Biochemist: How does an antibody grip a surface made largely of loops, where charged side chains sit among prolines and glycines that offer little but rings and backbone? That is the problem on this cupin domain-containing protein from Solirubrobacterales.

The target is: MTGFSTVNLLEIEDSTGDRAPGMEARFGRKHLNSRDLGVSLFRYAPNLRSPMAHSHREQEEAYVVVAGSGRVLLDDQVQDLHQWDVVRVAPEIVRAFEAGPNGLDIIAIGGPKPPEGDGVPGTAAWPDAQ

The starting Fv, numbered sequentially along each chain, is: VH: QVQLQQSGAELMKPGASVKISCKATGYDFELSLVAWVKQRPGHGLEWIGEINPYYGGANYNEKFKGKATFTADTSSNTAYMQLSSLTSEDSAVYYCARWDPLFWDFDYWGQGTTLTVSS VL: DIQMTQTTSSLSASLGDRVTISCRASQDVKKYVNWYQQKPDGTVKLLIYYASKLFSGVPSRFSGSGSGTDYSLTISNLEQEDIATYFCQQSLSRPYTFGGGTKLEIK

Modelled complex:
């Protein structure tokens, strides 16, 4: 195992396939061969709301807005997102994203991941219908 | 595109062990879980558990702990389920299925493997 | 464990009919209900996920609905190829569980 690795997230295949039009998900953990860190790119087309909401069993996550703008739903609360905002989210908090009129690109950073999986289905409590 | 090809039917004696394979093509094997499902007439479908091929970690339904053991070989994109100490209750069709972690469903299924345990 | 119940085990209908198959969860499953079709040859396919979302490539005559504990699958304009057994399944929490199935026959 080498002490360092490099990958371009845009060169990682999009894992959404045809199931999430307007969304991209590119997972870096495997491609970096990372033990303790997940680093992933999520891209949302203009005005797109995440198809699903979720939480985690163990992973704390942080999300960095690298382009565009939007909103994040955190349990039942909504916050505006602007470029270079960073949102830290405790595992149990249900989260979902909505892109603004120019789209939304986020880097998600996760901690150590249990081998049996970490994601938990959630219900989005957006205050407004889409 | 996505395909899960299972090994063929098995005829086994009580007390033996069997290993069923599930070869995946058309997707990145390490990015999804592989689940196993049992179907007996009159008992419907039962989730046995799942394996993460990248980490090797597995979740088992408590009902099948000690009966089923999952492994995965990422070099051949093949998941395996071993069933031990076979009894007639293990006679069933066994499916593998891909768990889609973005949508929480079993979106693609293997063709099924029939196991018959008889003395 | 969450129990999924399909009280109707078999159903006969005519070509062109609209049929509805019901599924009840033992507790609120928050729309994490999926529907699968098992053909007579054993082939299993996903039809509907998250209670009402149509899986890629599935004909639009299939639809799902429901919330809380009560869910249903509707097949409009029934076709010969729809002869199958239909299973609901909850994906809210492990162990994931299936309904007992509803076998659909064309009379």
């Amino acid at each position: 195992m080498t002490g360092f690795s490099t990958v371009n997230l845009l060169e990682i295949e999009d894992s959404t396939g045809d199931r999430a039009p307007g969304m991209e998900a590119r997972f870096g953990r495997k491609h970096l061969n990372s033990r303790d860190l997940g680093v992933s790119l999520f891209r949302y087309a203009p005005n797109l709301r995440s198809p699903m909401a979720h939480s985690h069993r163990e992973q704390e996550e942080a999300y960095v807005v690298v382009a565009g703008s939007g909103r994040v739903l955190l349990d039942d609360q909504v916050q505006d997102l602007h470029q270079w905002d960073v949102v830290r989210v405790a595992p149990e908090i249900v989260r979902a994203f909505e892109a603004g009129p120019n789209g939304l690109d986020i880097i998600a950073i996760g901690g150590p991941k249990p081998p049996e999986g970490d994601g938990v289905p959630g219900t989005a409590a957006w205050p407004d219908a889409q | 595109q996505v395909q899960l090809q299972q090994s063929g039917a098995e005829l086994m004696k009580p007390g033996a062990s069997v290993k069923i394979s599930c070869k995946a093509t058309g997707y990145d094997f390490e990015l999804s879980l592989v689940a196993w499902v049992k179907q007996r007439p009159g008992h419907g479908l039962e989730w046995i558990g799942e394996i993460n091929p990248y980490y090797g970690g597995a979740n088992y339904n408590e009902k099948f702990k000690g009966k089923a053991t999952f492994t995965a070989d990422t070099s051949s994109n093949t998941a395996y389920m071993q069933l031990s100490s076979l009894t007639s209750e293990d006679s069933a069709v066994y499916y593998c299925a891909r768990w889609d972690p973005l949508f929480w469903d079993f979106d693609y299924w293997g063709q099924g493997t029939t196991l018959t345990v008889s003395s | 464990d969450i129990q999924m119940t399909q009280t109707t085990s078999s159903l006969s209908a005519s070509l062109g009919d609209r049929v509805t198959i019901s599924c009840r969860a033992s507790q609120d499953v928050k729309k994490y209900v999926n529907w699968y079709q098992q053909k007579p040859d054993g082939t299993v396919k996903l039809l509907i996920y998250y209670a009402s979302k149509l899986f890629s490539g599935v004909p639009s005559r299939f639809s799902g609905s429901g919330s809380g504990t009560d869910y249903s699958l509707t097949i409009s304009n029934l076709e010969q190829e729809d002869i199958a057994t239909y299973f609901c399944q909850q994906s809210l929490s492990r162990p994931y569980t299936f309904g007992g199935g509803t076998k659909l026959e064309i009379k």

Structural biologist: None of these antibodies has been made or assayed, so every structure and outcome is a prediction.

Biochemist: What happens with heavy-chain N59K/W104S?

Structural biologist: The pair is predicted to be strongly deleterious. N59 hydrogen-bonds to the backbone of target E116, and W104 in CDR-H3 packs against target M52, H54, V120 and P121. The new design cannot be placed reliably. Losing the broad indole is a plausible cause, but the substitutions are not separated.

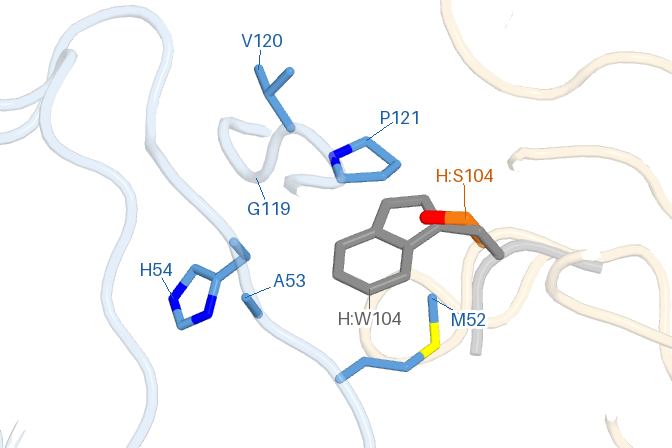
Heavy-chain W104S by target M52, H54, V120 and P121, with the old side chain gray, the new one orange and target residues blue. These views use one predicted model apiece and draw its polar contacts as dashes; the text follows the consensus of the predictions, so the two can differ.

Biochemist: And heavy-chain W104M/D105Y?

Structural biologist: Again the prediction is strongly deleterious, with no trustworthy pose. Methionine is hydrophobic but lacks the flat ring, and tyrosine cannot reproduce the salt bridge from D105 to target R19. Either could matter.

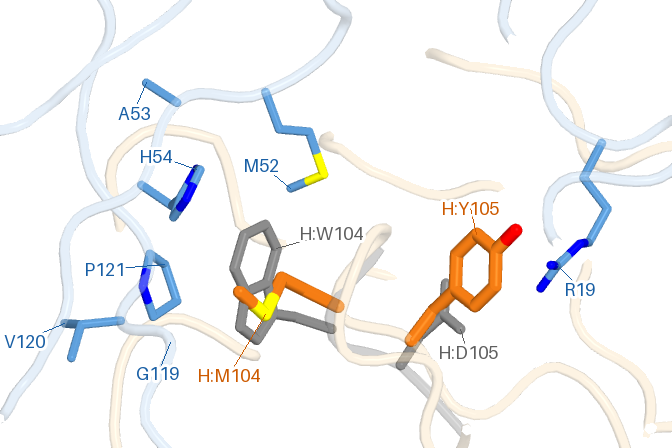
Heavy-chain W104M/D105Y with target R19, M52, H54, V120 and P121.

Biochemist: What about heavy-chain A58T/D105A?

Structural biologist: This is predicted to be highly deleterious. Position 58 in CDR-H2 only grazes target E116 either way. Alanine gives up the salt bridge to target R19, and heavy-chain R98 now lies near that arginine, suggesting repulsion replaces attraction.

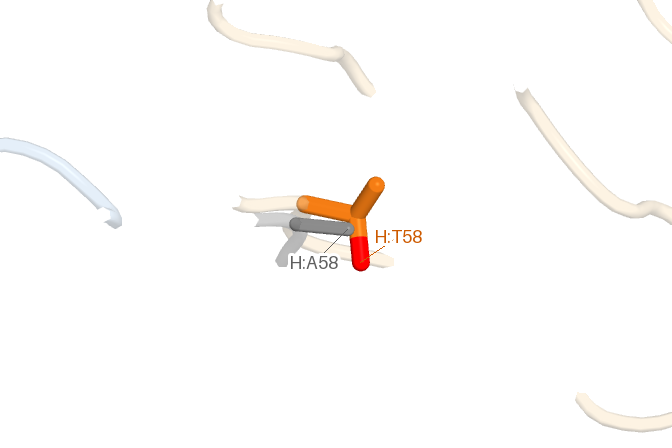
Heavy-chain A58T, with no target residue near enough to draw.

Biochemist: Next, heavy-chain D105N with light-chain R94K?

Structural biologist: A large deleterious effect is predicted. In CDR-L3, lysine leaves a positive charge beside target R57, just as arginine does. Asparagine keeps aspartate's shape but loses the salt bridge, and heavy-chain R98 again approaches target R19. I infer that the charge at 105 matters.

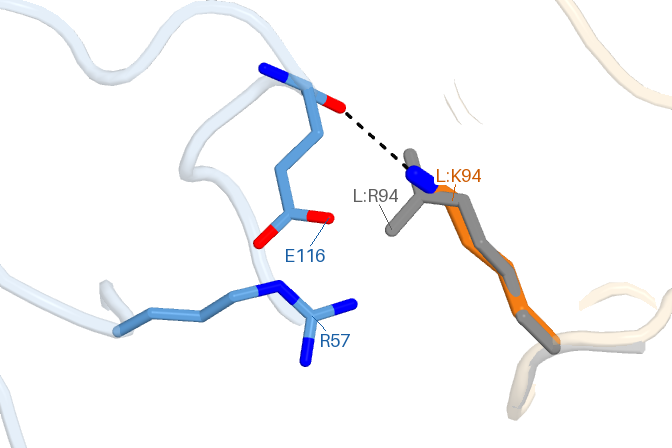
Light-chain R94K with target R57 and E116.

Biochemist: How does heavy-chain L102W fare?

Structural biologist: It is predicted to be neutral, so the starting design remains the running best. Leucine packs against target T16, while tryptophan also reaches M23, A25, F27 and F42. The contacts do not explain why that extra coverage brings no gain.

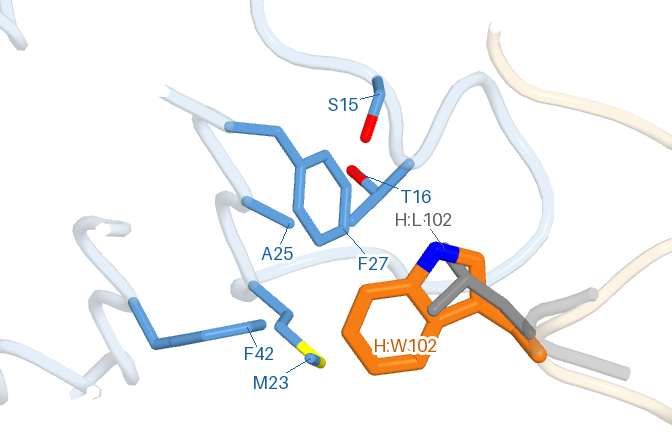
Heavy-chain L102W with target T16, M23, A25, F27 and F42.

Biochemist: And its neighbor, heavy-chain P101E?

Structural biologist: That is predicted to be beneficial and becomes the running best. Proline makes no lasting target contact, whereas glutamate brushes target K113 and G117. An acid near lysine, or a freer CDR-H3 backbone, may help, though such light contacts cannot settle it.

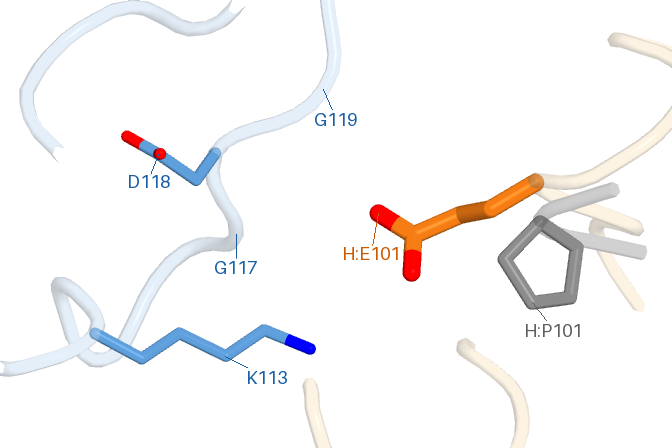
Heavy-chain P101E with target K113, G117, D118 and G119.

Biochemist: From there, heavy-chain E101H/F103Q?

Structural biologist: The predicted effect is strongly deleterious. Histidine leaves target K113 and G117 and just reaches F27. F103 packs against target R19 and P51; glutamine stays against R19 and hydrogen-bonds to its backbone, but loses P51. That bond apparently cannot make up for removing the acid and the ring together.

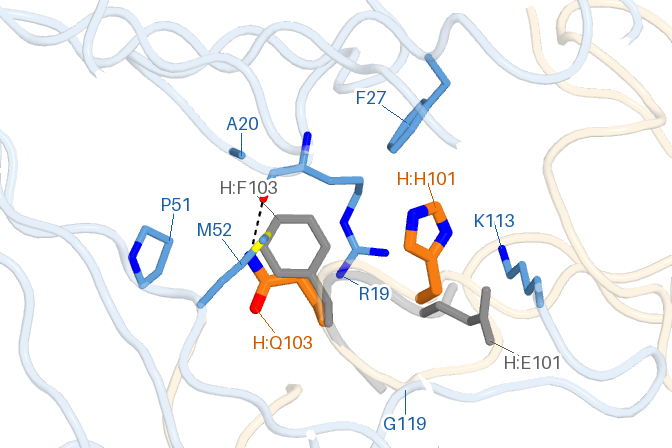
Heavy-chain E101H/F103Q with target R19, F27, P51 and K113.

Biochemist: What does light-chain Y49G/Y50P do?

Structural biologist: It is predicted to be deleterious. Framework Y49 lies against target R19, which glycine hardly reaches. In CDR-L2, proline still packs against target M52, as Y50 does. Lost packing or altered backbone geometry could be responsible.

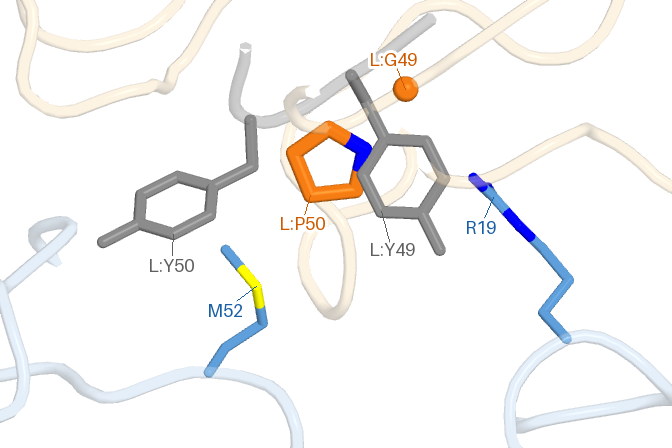
Light-chain Y49G/Y50P with target R19 and M52.

Biochemist: And light-chain S91A?

Structural biologist: The prediction is neutral, and serine stays. Both residues only skim target P121, so this CDR-L3 hydroxyl seems to contribute little.

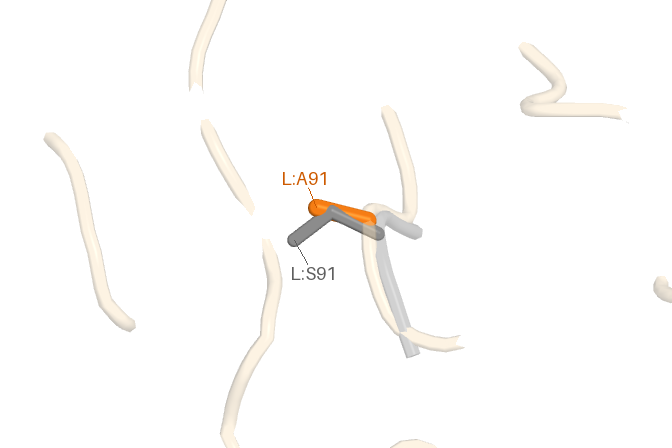
Light-chain S91A, with no target residue within drawing range.

Biochemist: How about heavy-chain Y55E/D105A?

Structural biologist: Together they are predicted to be deleterious. Y55 in CDR-H2 hydrogen-bonds to target R29 and packs against K113 and P115. Glutamate keeps only P115, forming no salt bridge with either basic residue. Alanine again loses target R19, so the cost cannot be assigned to one substitution.

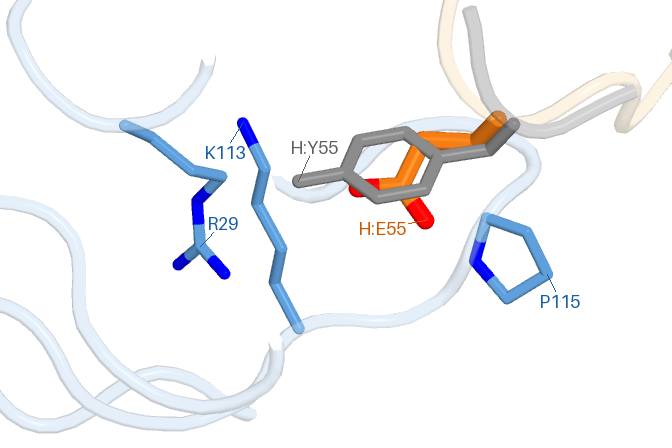
Heavy-chain Y55E with target R29, K113 and P115.

Biochemist: Take heavy-chain E101I with light-chain Y32M.

Structural biologist: This design is predicted to be deleterious. Isoleucine loses glutamate's light contacts. In CDR-L1, methionine retains Y32's packing against target P121 and G122, but neither its contact with M52 nor its hydrogen bond to the G122 backbone. Both positions probably benefit from a polar tip, though neither is isolated here.

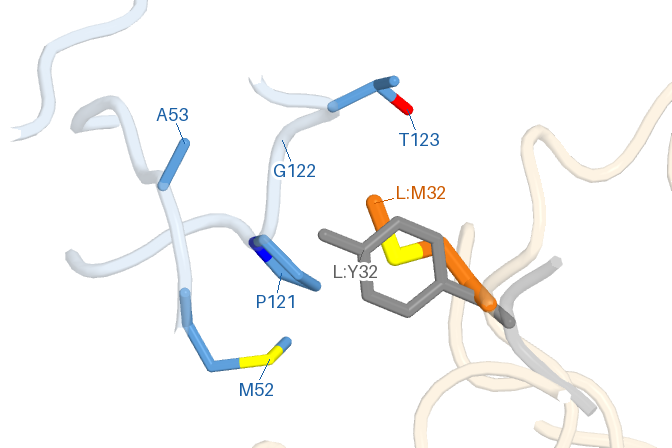
Light-chain Y32M with target M52, P121 and G122.

Biochemist: What of heavy-chain L33F/A58T?

Structural biologist: The pair is predicted to be beneficial, and both enter the running best. L33 in CDR-H1 has no steady target contact, but phenylalanine packs against target E116, which position 58 still only grazes. Heavy-chain E101 gains hydrogen bonds to the backbone of target D118 and G119, and light-chain Y32 to that of A53. Meanwhile, heavy-chain D100 loses its salt bridge to target R19, and F103 leaves target P51. The new ring may settle the target's loop, but the credit belongs to the pair.

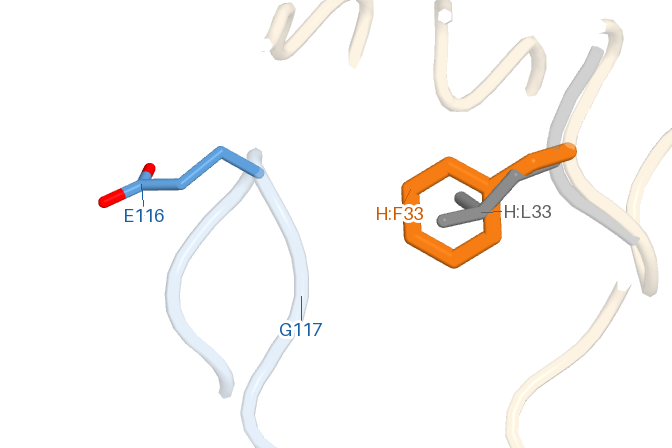
Heavy-chain L33F with target E116 and G117.

Biochemist: Then light-chain L92N?

Structural biologist: It is predicted to be neutral and is not kept. Leucine and asparagine alike sit at the fringe of target P121, where polarity seems to matter little.

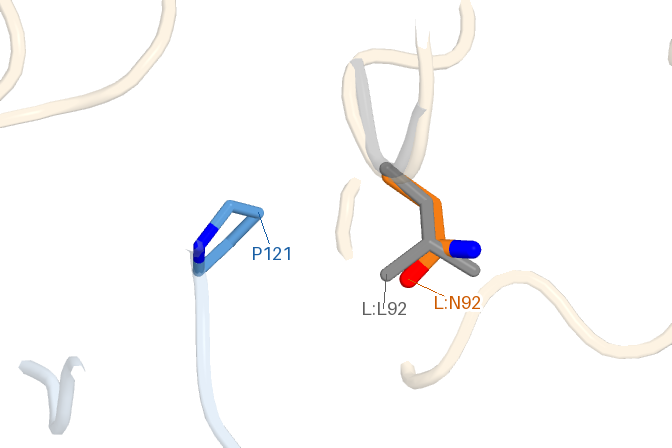
Light-chain L92N with target P121.

Biochemist: And light-chain K30I/K53L?

Structural biologist: A beneficial effect is predicted, and both are carried forward. The lysines, in CDR-L1 and CDR-L2, scarcely reach target T123 and P51, respectively. Now I30 packs against target G122 and L53 against P51. Hydrophobic side chains plausibly suit these uncharged surfaces better, although their separate shares are unknown.

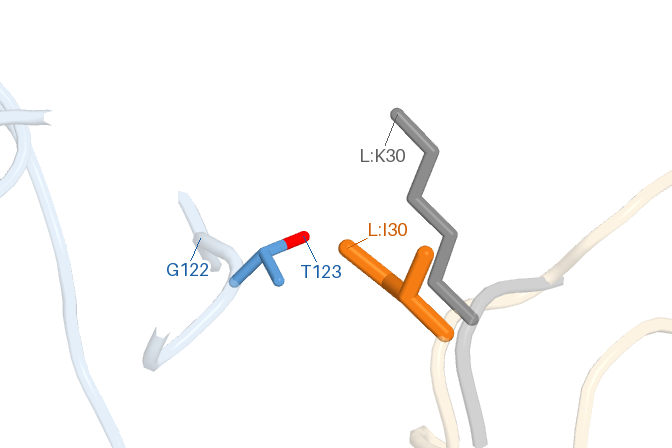
Light-chain K30I with target G122 and T123.

Biochemist: Which design is best overall?

Structural biologist: That one, combining heavy-chain L33F/A58T/P101E with light-chain K30I/K53L. It is predicted to be far better than the start, with a confidently modelled interface.

Its sequence is: VH: QVQLQQSGAELMKPGASVKISCKATGYDFELSFVAWVKQRPGHGLEWIGEINPYYGGTNYNEKFKGKATFTADTSSNTAYMQLSSLTSEDSAVYYCARWDELFWDFDYWGQGTTLTVSS VL: DIQMTQTTSSLSASLGDRVTISCRASQDVIKYVNWYQQKPDGTVKLLIYYASLLFSGVPSRFSGSGSGTDYSLTISNLEQEDIATYFCQQSLSRPYTFGGGTKLEIK

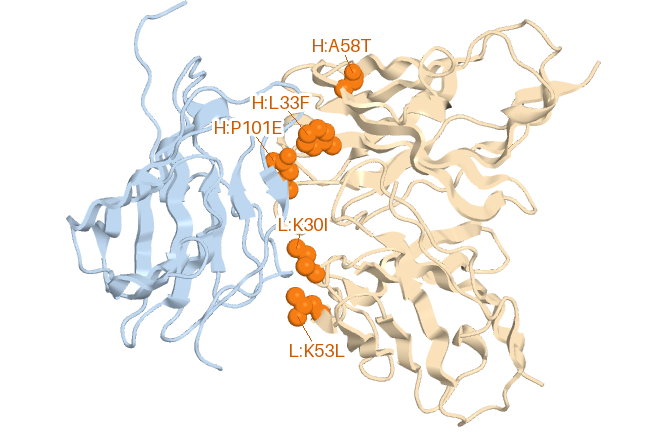
The whole final complex, with the target pale blue, the binder pale orange and side chains that differ from the start as orange spheres.

Biochemist: So what does this target want?

Structural biologist: The predictions favor acids and aromatics around target R19: heavy-chain D105 and D107 for salt bridges, with heavy-chain F103 and light-chain Y49 and F55 for packing. Heavy-chain D28 and E30, never varied, pair with target K30.

Along the target's stretch from P115 to G122, they favor rings at heavy-chain 33, 55 and 104 and light-chain 32, plus backbone hydrogen bonds from heavy-chain N59 and E101. Aliphatic side chains suit light-chain 30 and 53.

They disfavor removing the charge at heavy-chain 105 or replacing the contacting aromatics, though that evidence comes from paired substitutions. Extra bulk at heavy-chain 102 and the changes tried at light-chain 91 and 92 bring no predicted gain.